Student: The target is a cupin from the Terrabacteria group: MIARLALERSPERSLRDAGLNPQRWSAGPHAVFAPHSHAHNKRLFVLRGRIRFNDEWLEAPDGIRIPAGFEHSAVAGDHGVECIEAFEERR

The starting design is this nanobody: QVQLQESGGGLVQPGGSLRLSCAASGSTSSIYMRGWYRQAPGKQRELVAAIFSSGTINYADSVKGRFTISRDNAKNTVYLQMNSLKPEDTAVYYCTAYDGSDGQLYWGQGTQVTVSS

Tutor: All the structures and binding effects we discuss are predicted by computation, and none is measured.

Student: Numbering straight along each chain, does the binder variant Y98→S hold the target more tightly?

Tutor: Seemingly not; its predicted grip loosens greatly. Y98, in CDR3, rests against the target's P11, A60 and P61. With serine, no reliable bound arrangement emerges, perhaps because so small a side chain cannot cover that nonpolar patch.

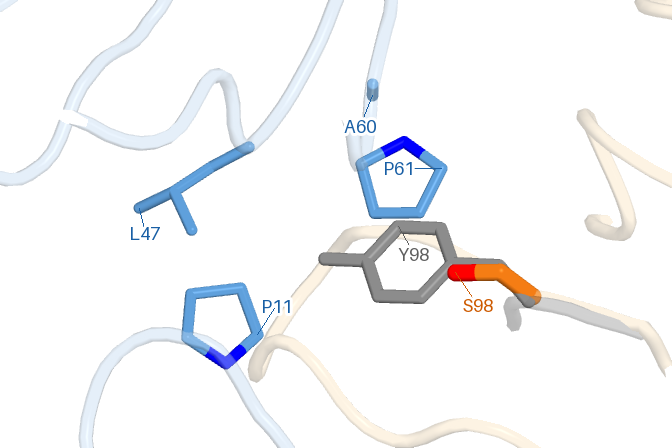
Y98→S laid onto the earlier pose, with the old side chain gray, the new one orange, and target P11, L47, A60 and P61 blue. Dashes in these pictures mark polar contacts in a single prediction; the text goes by what most predictions agree on, which may be fewer bonds.

Student: Would I regret ordering Y98→F/G103→I/Q104→H?

Tutor: Probably; predicted binding gets far worse. Y98 loses its hydroxyl, while G103 and Q104, CDR3 residues that only graze target R9 and S10, take on a branched chain and a ring. The complex is too uncertain to show which substitution does the harm.

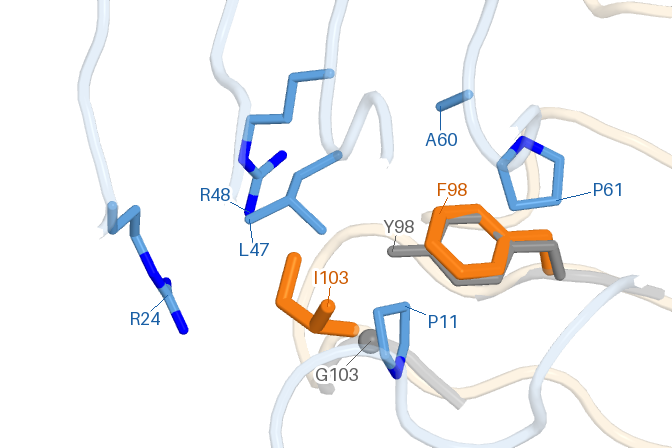
Y98→F and G103→I with target P11, R24, L47, R48, A60 and P61.

Student: Does F52→I bind more tightly or more loosely than the starting design?

Tutor: Much more loosely, in the prediction. F52, in CDR2, lies against target E59, A60 and D62. The isoleucine variant finds no convincing placement, which suggests that a branched side chain replaces the flat ring poorly.

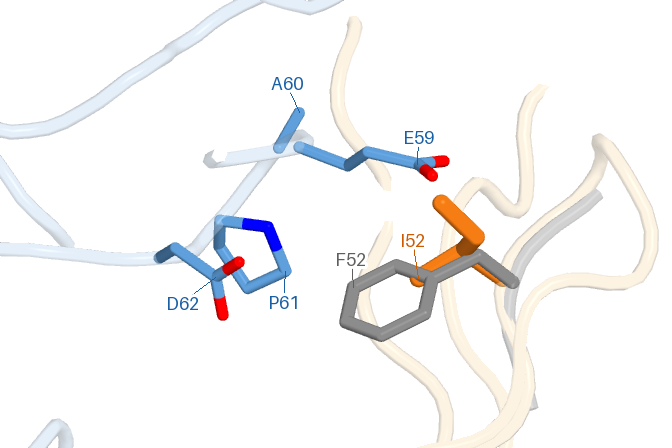
F52→I laid onto the earlier pose, with target E59, A60, P61 and D62.

Student: Is S54→G/T56→N/Q104→R enhancing, neutral or detrimental for affinity?

Tutor: Strongly detrimental, as computed. S54 and T56 in CDR2 both hydrogen-bond to target E59, whereas Q104 makes little contact. Removing both hydroxyls may be the cost, but the variant has no dependable pose, and the arginine could also contribute.

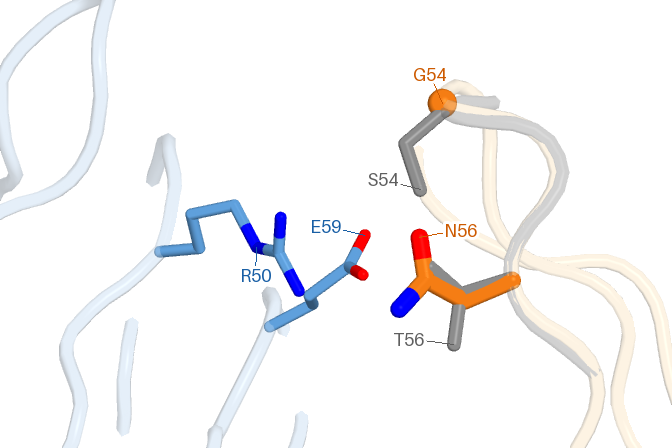
T56→N and S54→G laid onto the earlier pose, with target R50 and E59.

Student: In what direction, if any, would Y32→A/F52→N/Y98→F move binding?

Tutor: Downward, by prediction. Y32 in CDR1 leans on target R48 and A60, while alanine only brushes L47 and A60. Binder N52 still meets target E59 and hydrogen-bonds to the A60 backbone, and F98 covers the old tyrosine's patch plus target L47. Losing two rings may thin the interface, though their effects aren't separated.

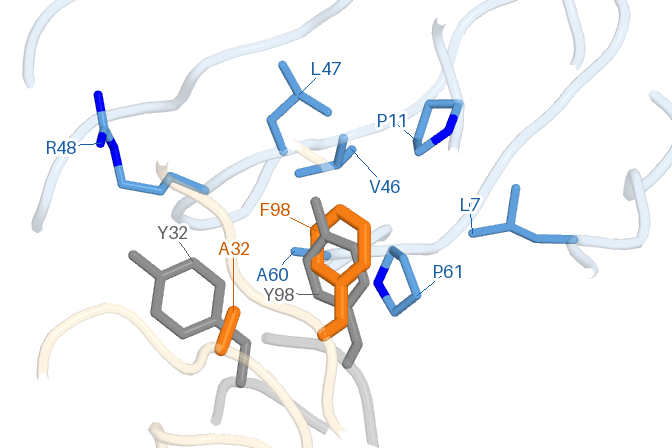
Y98→F and Y32→A with target residues including P11, L47, R48, A60 and P61.

Student: Does Y98→F alone hold on more tightly?

Tutor: Seemingly not; the modelled grip is far weaker. Only a hydroxyl is removed, yet the ring's seat on target P11, A60 and P61 becomes uncertain. The starting contacts explain neither this nor why the previous variant, which also has F98, suffers less. The starting design remains the best so far.

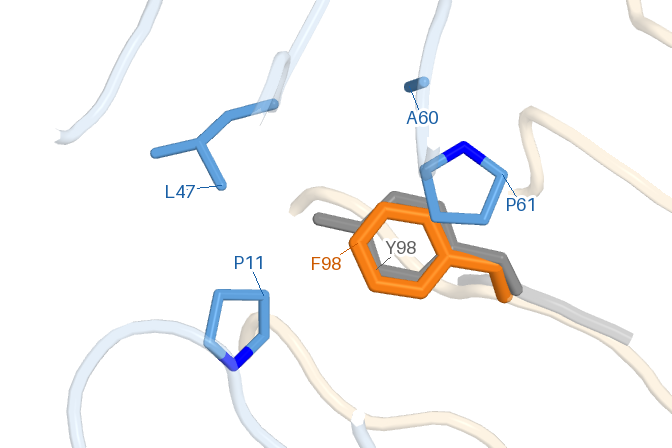
Y98→F with target P11, L47, A60 and P61.

Student: Is G103→F something I'd regret, binding-wise?

Tutor: No, it improves predicted binding. The glycine merely skims target R9, S10 and P11, whereas phenylalanine reaches R24 and L47. A leucine and an arginine's hydrocarbon stem are good partners for a ring, which apparently outweighs binder Y32 leaving target A60 and Y98 leaving target P11. This becomes the best design so far.

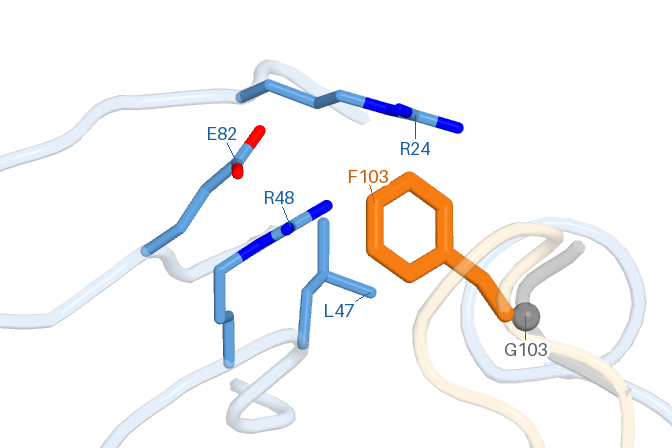
G103→F with target R24, L47, R48 and E82.

Student: Against that design, is G100→A/F103→G/Q104→E tighter or looser?

Tutor: Looser, as modelled. In CDR3, A100 keeps the backbone hydrogen bond to target R48 and E104 adds a bond to target S10, but G103 gives up the ring's contacts. Binder L105 and W107 also lose their hydrogen bonds to the target backbone at R9 and E8. New contacts from binder Y32, Y37 and F52 seem not to compensate.

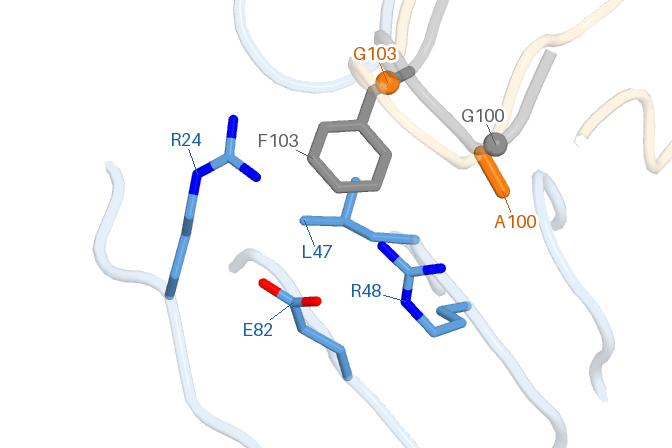
F103→G and G100→A with target R24, L47, R48 and E82.

Student: How would you classify the effect of F52→Y on affinity?

Tutor: Enhancing, by prediction. The ring stays against target E59 and D62, though no longer A60, and gains a hydrogen bond to D62. A hydroxyl donor plausibly suits this acidic stretch. Y52 joins F103 in the best design so far.

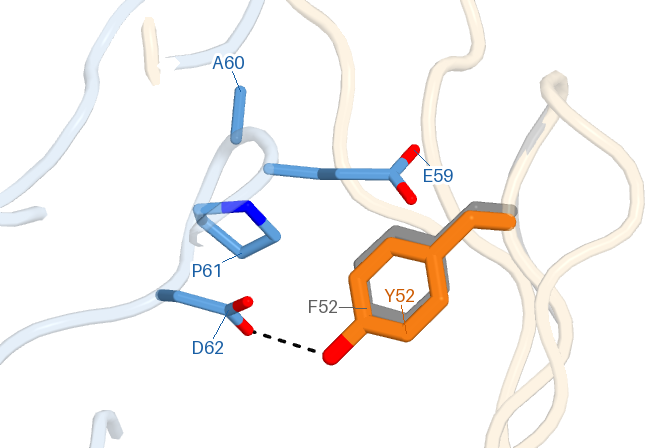
F52→Y with target E59, A60, P61 and D62.

Student: Which way, if any, does S54→T/T56→R/G100→E move binding?

Tutor: Upward, as computed. The hydrogen bonds from S54 and T56 to target E59 give way to a salt bridge from R56, with T54 scarcely involved. R56 also lies against target R50, despite their like charges. Where G100 hardly meets target R48, E100 packs against it and makes both a salt bridge and a backbone hydrogen bond.

Elsewhere, binder Y32 shifts from target R48 to hydrogen-bond with E59, and Y52 loses target D62. Charge pairing is a likely source of the gain, but no single substitution can be credited. All three carry forward.

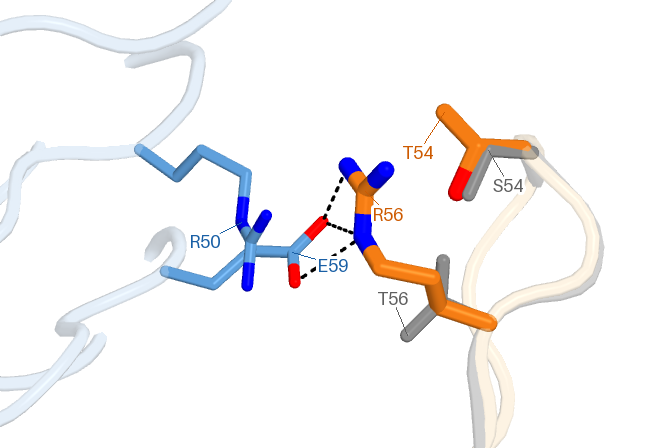
T56→R and S54→T with target R50 and E59, the old binder laid onto the new pose.

Student: Does F103→Y hold the target more tightly?

Tutor: Seemingly not; its predicted grip stays similar. Tyrosine keeps the ring's contacts with target R24, L47 and R48 and adds hydrogen bonds to R48 and E82. Those bonds may only repay the cost of taking the hydroxyl out of water. F103 stays.

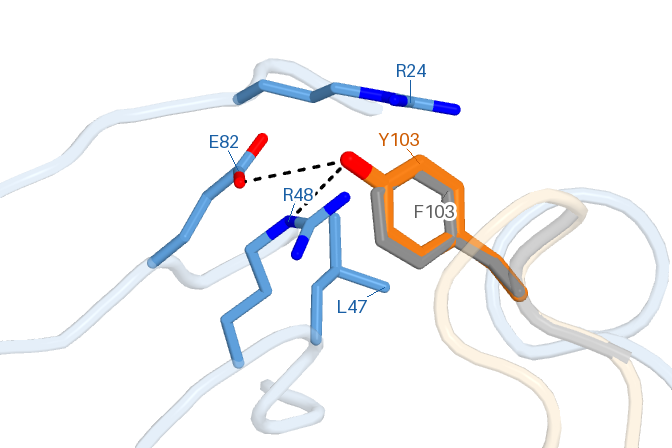
F103→Y with target R24, L47, R48 and E82.

Student: Would ordering Y52→A be cause for regret?

Tutor: Probably; binding is expected to worsen. Alanine hardly reaches target E59, where the tyrosine rests, and binder M33 trades target P61 for E59. The ring seems useful even without its bond to target D62.

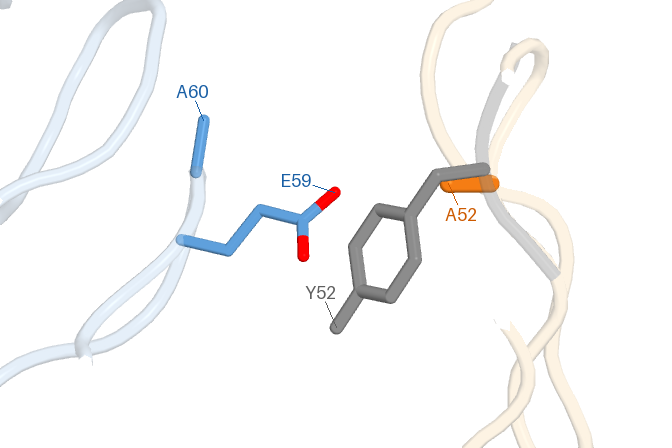
Y52→A with target E59 and A60.

Student: Does Y32→I/Y52→R/Q104→K bind more tightly or more loosely than the best design so far?

Tutor: More loosely, the prediction says. R52 forms salt bridges with target E59 and D62, but I32 loses the tyrosine's hold on E59 and only grazes A60. K104 is as peripheral as the glutamine, and binder Y98 stops packing against target L47. The new charge pairs apparently cannot make up for the lost aromatic contacts.

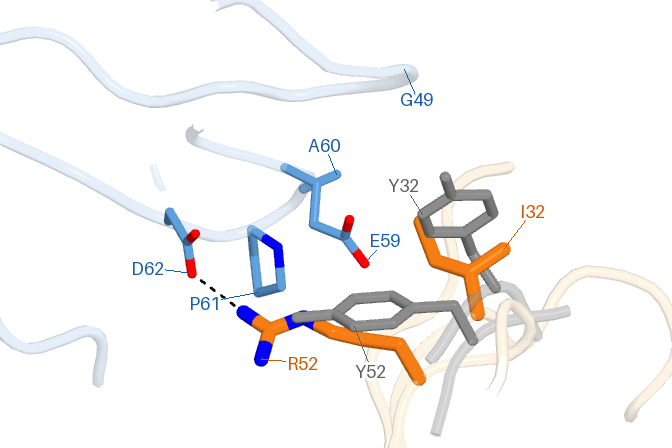
Y52→R and Y32→I with target G49, E59, A60, P61 and D62.

Student: Is T54→G enhancing, neutral or detrimental?

Tutor: Neutral for computed affinity. Threonine only brushes target E59 and glycine makes no lasting contact, so there is probably little to lose. T54 is retained.

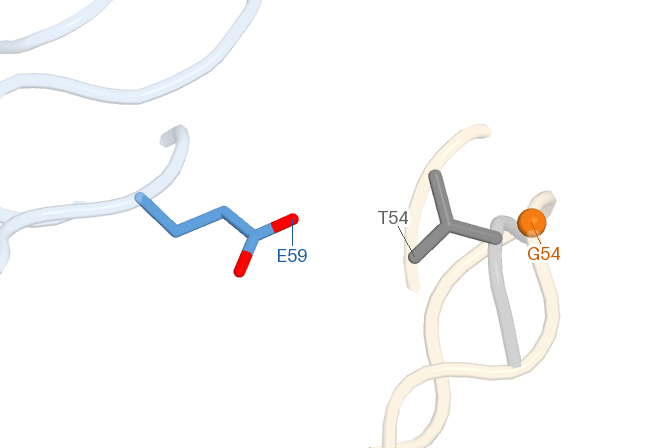
T54→G with target E59.

Student: In what direction would Y98→F move binding in the current design?

Tutor: Downward, as modelled. Here Y98 hydrogen-bonds to the backbone of target L47. Phenylalanine keeps the packing against target L47, A60 and P61 but cannot make that bond, and binder W107 loses its bond to the target E8 backbone. Although binder Y32, Y37 and Q104 gain contacts, the hydroxyl appears to matter more, perhaps by fixing the ring's position.

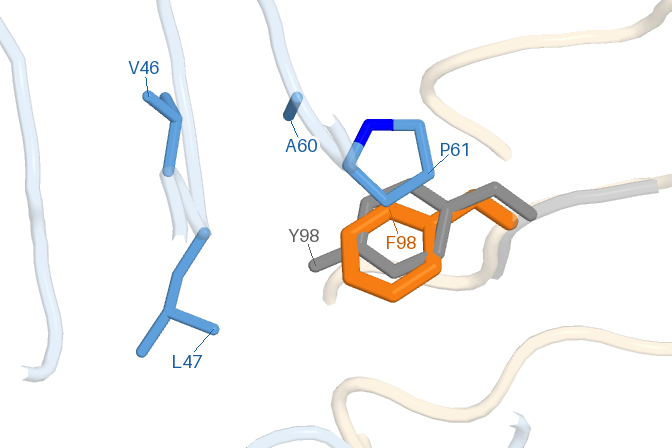
Y98→F with target V46, L47, A60 and P61.

Student: Does Y52→L give a firmer hold?

Tutor: Seemingly not; the predicted grip loosens. Leucine still meets target E59, as tyrosine does, but binder Y32 loses its packing there and Y98 loses its packing against target L47. The ring at 52 may help seat the other aromatics.

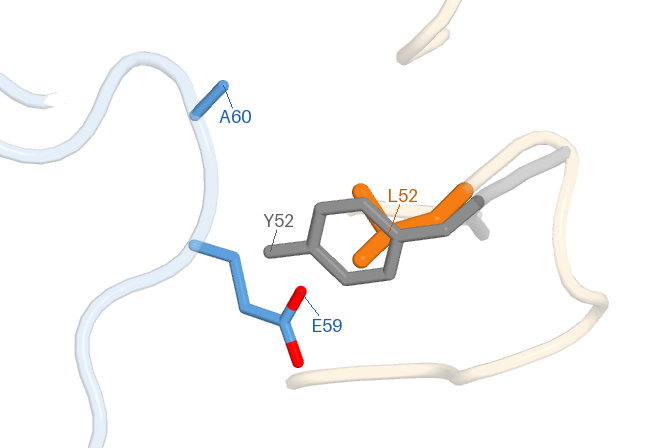
Y52→L with target E59 and A60.

Student: Would I regret Y98→S in this design?

Tutor: Probably; computed binding gets much worse. Serine leaves no trustworthy pose. It has a hydroxyl, but presumably lacks both the reach to bond with the target's L47 backbone and the bulk to cover L47, A60 and P61.

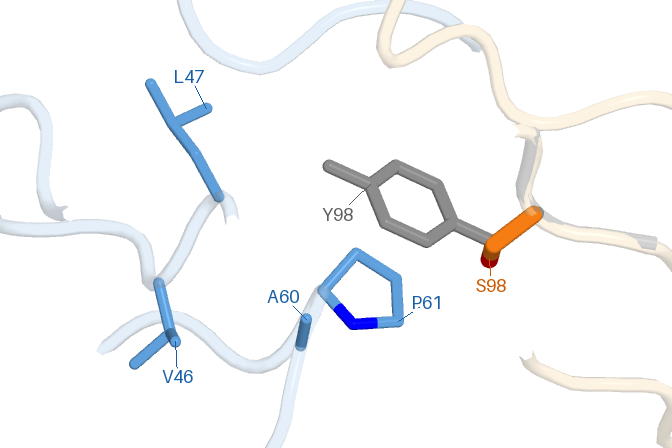
Y98→S laid onto the earlier pose, with target V46, L47, A60 and P61.

Student: Is Y98→I/F103→L/Q104→E tighter or looser than the best design so far?

Tutor: Looser, by prediction. I98 keeps target A60 and P61 but loses L47, hydrogen bond included. L103 keeps target L47 and R48 but loses R24. E104 settles against target S10, and binder Y32 moves from target E59 and A60 to R48 and G49. The aliphatic side chains seem to cover less than the rings do, though the blame can't be divided.

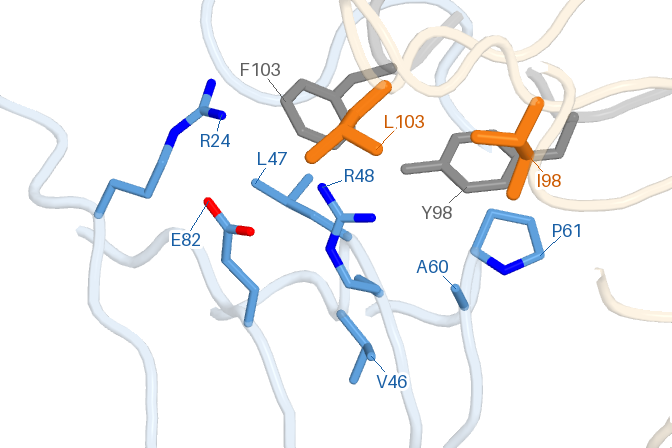
F103→L and Y98→I with target residues including R24, L47, R48, A60 and P61.

Student: Which design comes out best overall?

Tutor: The one carrying F52→Y/S54→T/T56→R/G100→E/G103→F. It is predicted to bind far better than the start, with a confidently modelled interface. Its sequence is: QVQLQESGGGLVQPGGSLRLSCAASGSTSSIYMRGWYRQAPGKQRELVAAIYSTGRINYADSVKGRFTISRDNAKNTVYLQMNSLKPEDTAVYYCTAYDESDFQLYWGQGTQVTVSS

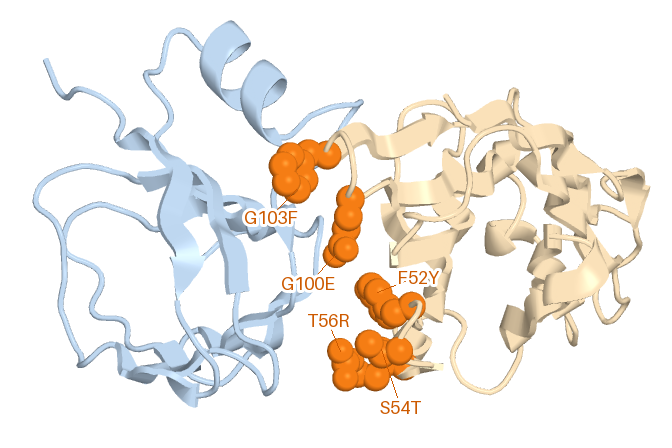
The whole final complex, with the target pale blue, the binder pale orange and side chains that differ from the start as orange spheres.

Student: So what does this target want from a binder?

Tutor: The predictions favor aromatic packing flanked by complementary charges. Binder position 98 wants tyrosine, with its ring on target L47, A60 and P61 and a hydrogen bond to the L47 backbone. Position 103 wants a ring against target R24, L47 and R48, and phenylalanine and tyrosine serve about equally. At 52, beside target E59, tyrosine does best of the residues tried.

They also favor R56 facing target E59 and E100 facing target R48, although these arrive together with T54, which can then become glycine at little predicted cost. Binder Y32 on target E59 and A60, M33 on target P61, and L105 and framework W107 along the target's L7 to R9 backbone complete the interface, but none is tested alone.

Avoid removing the ring or hydroxyl at 98, or putting small or aliphatic residues at 52, and be wary of giving up the rings at 32 and 103. An extra hydrogen bond or salt bridge does not ensure better predicted binding, especially when packing is lost along the way.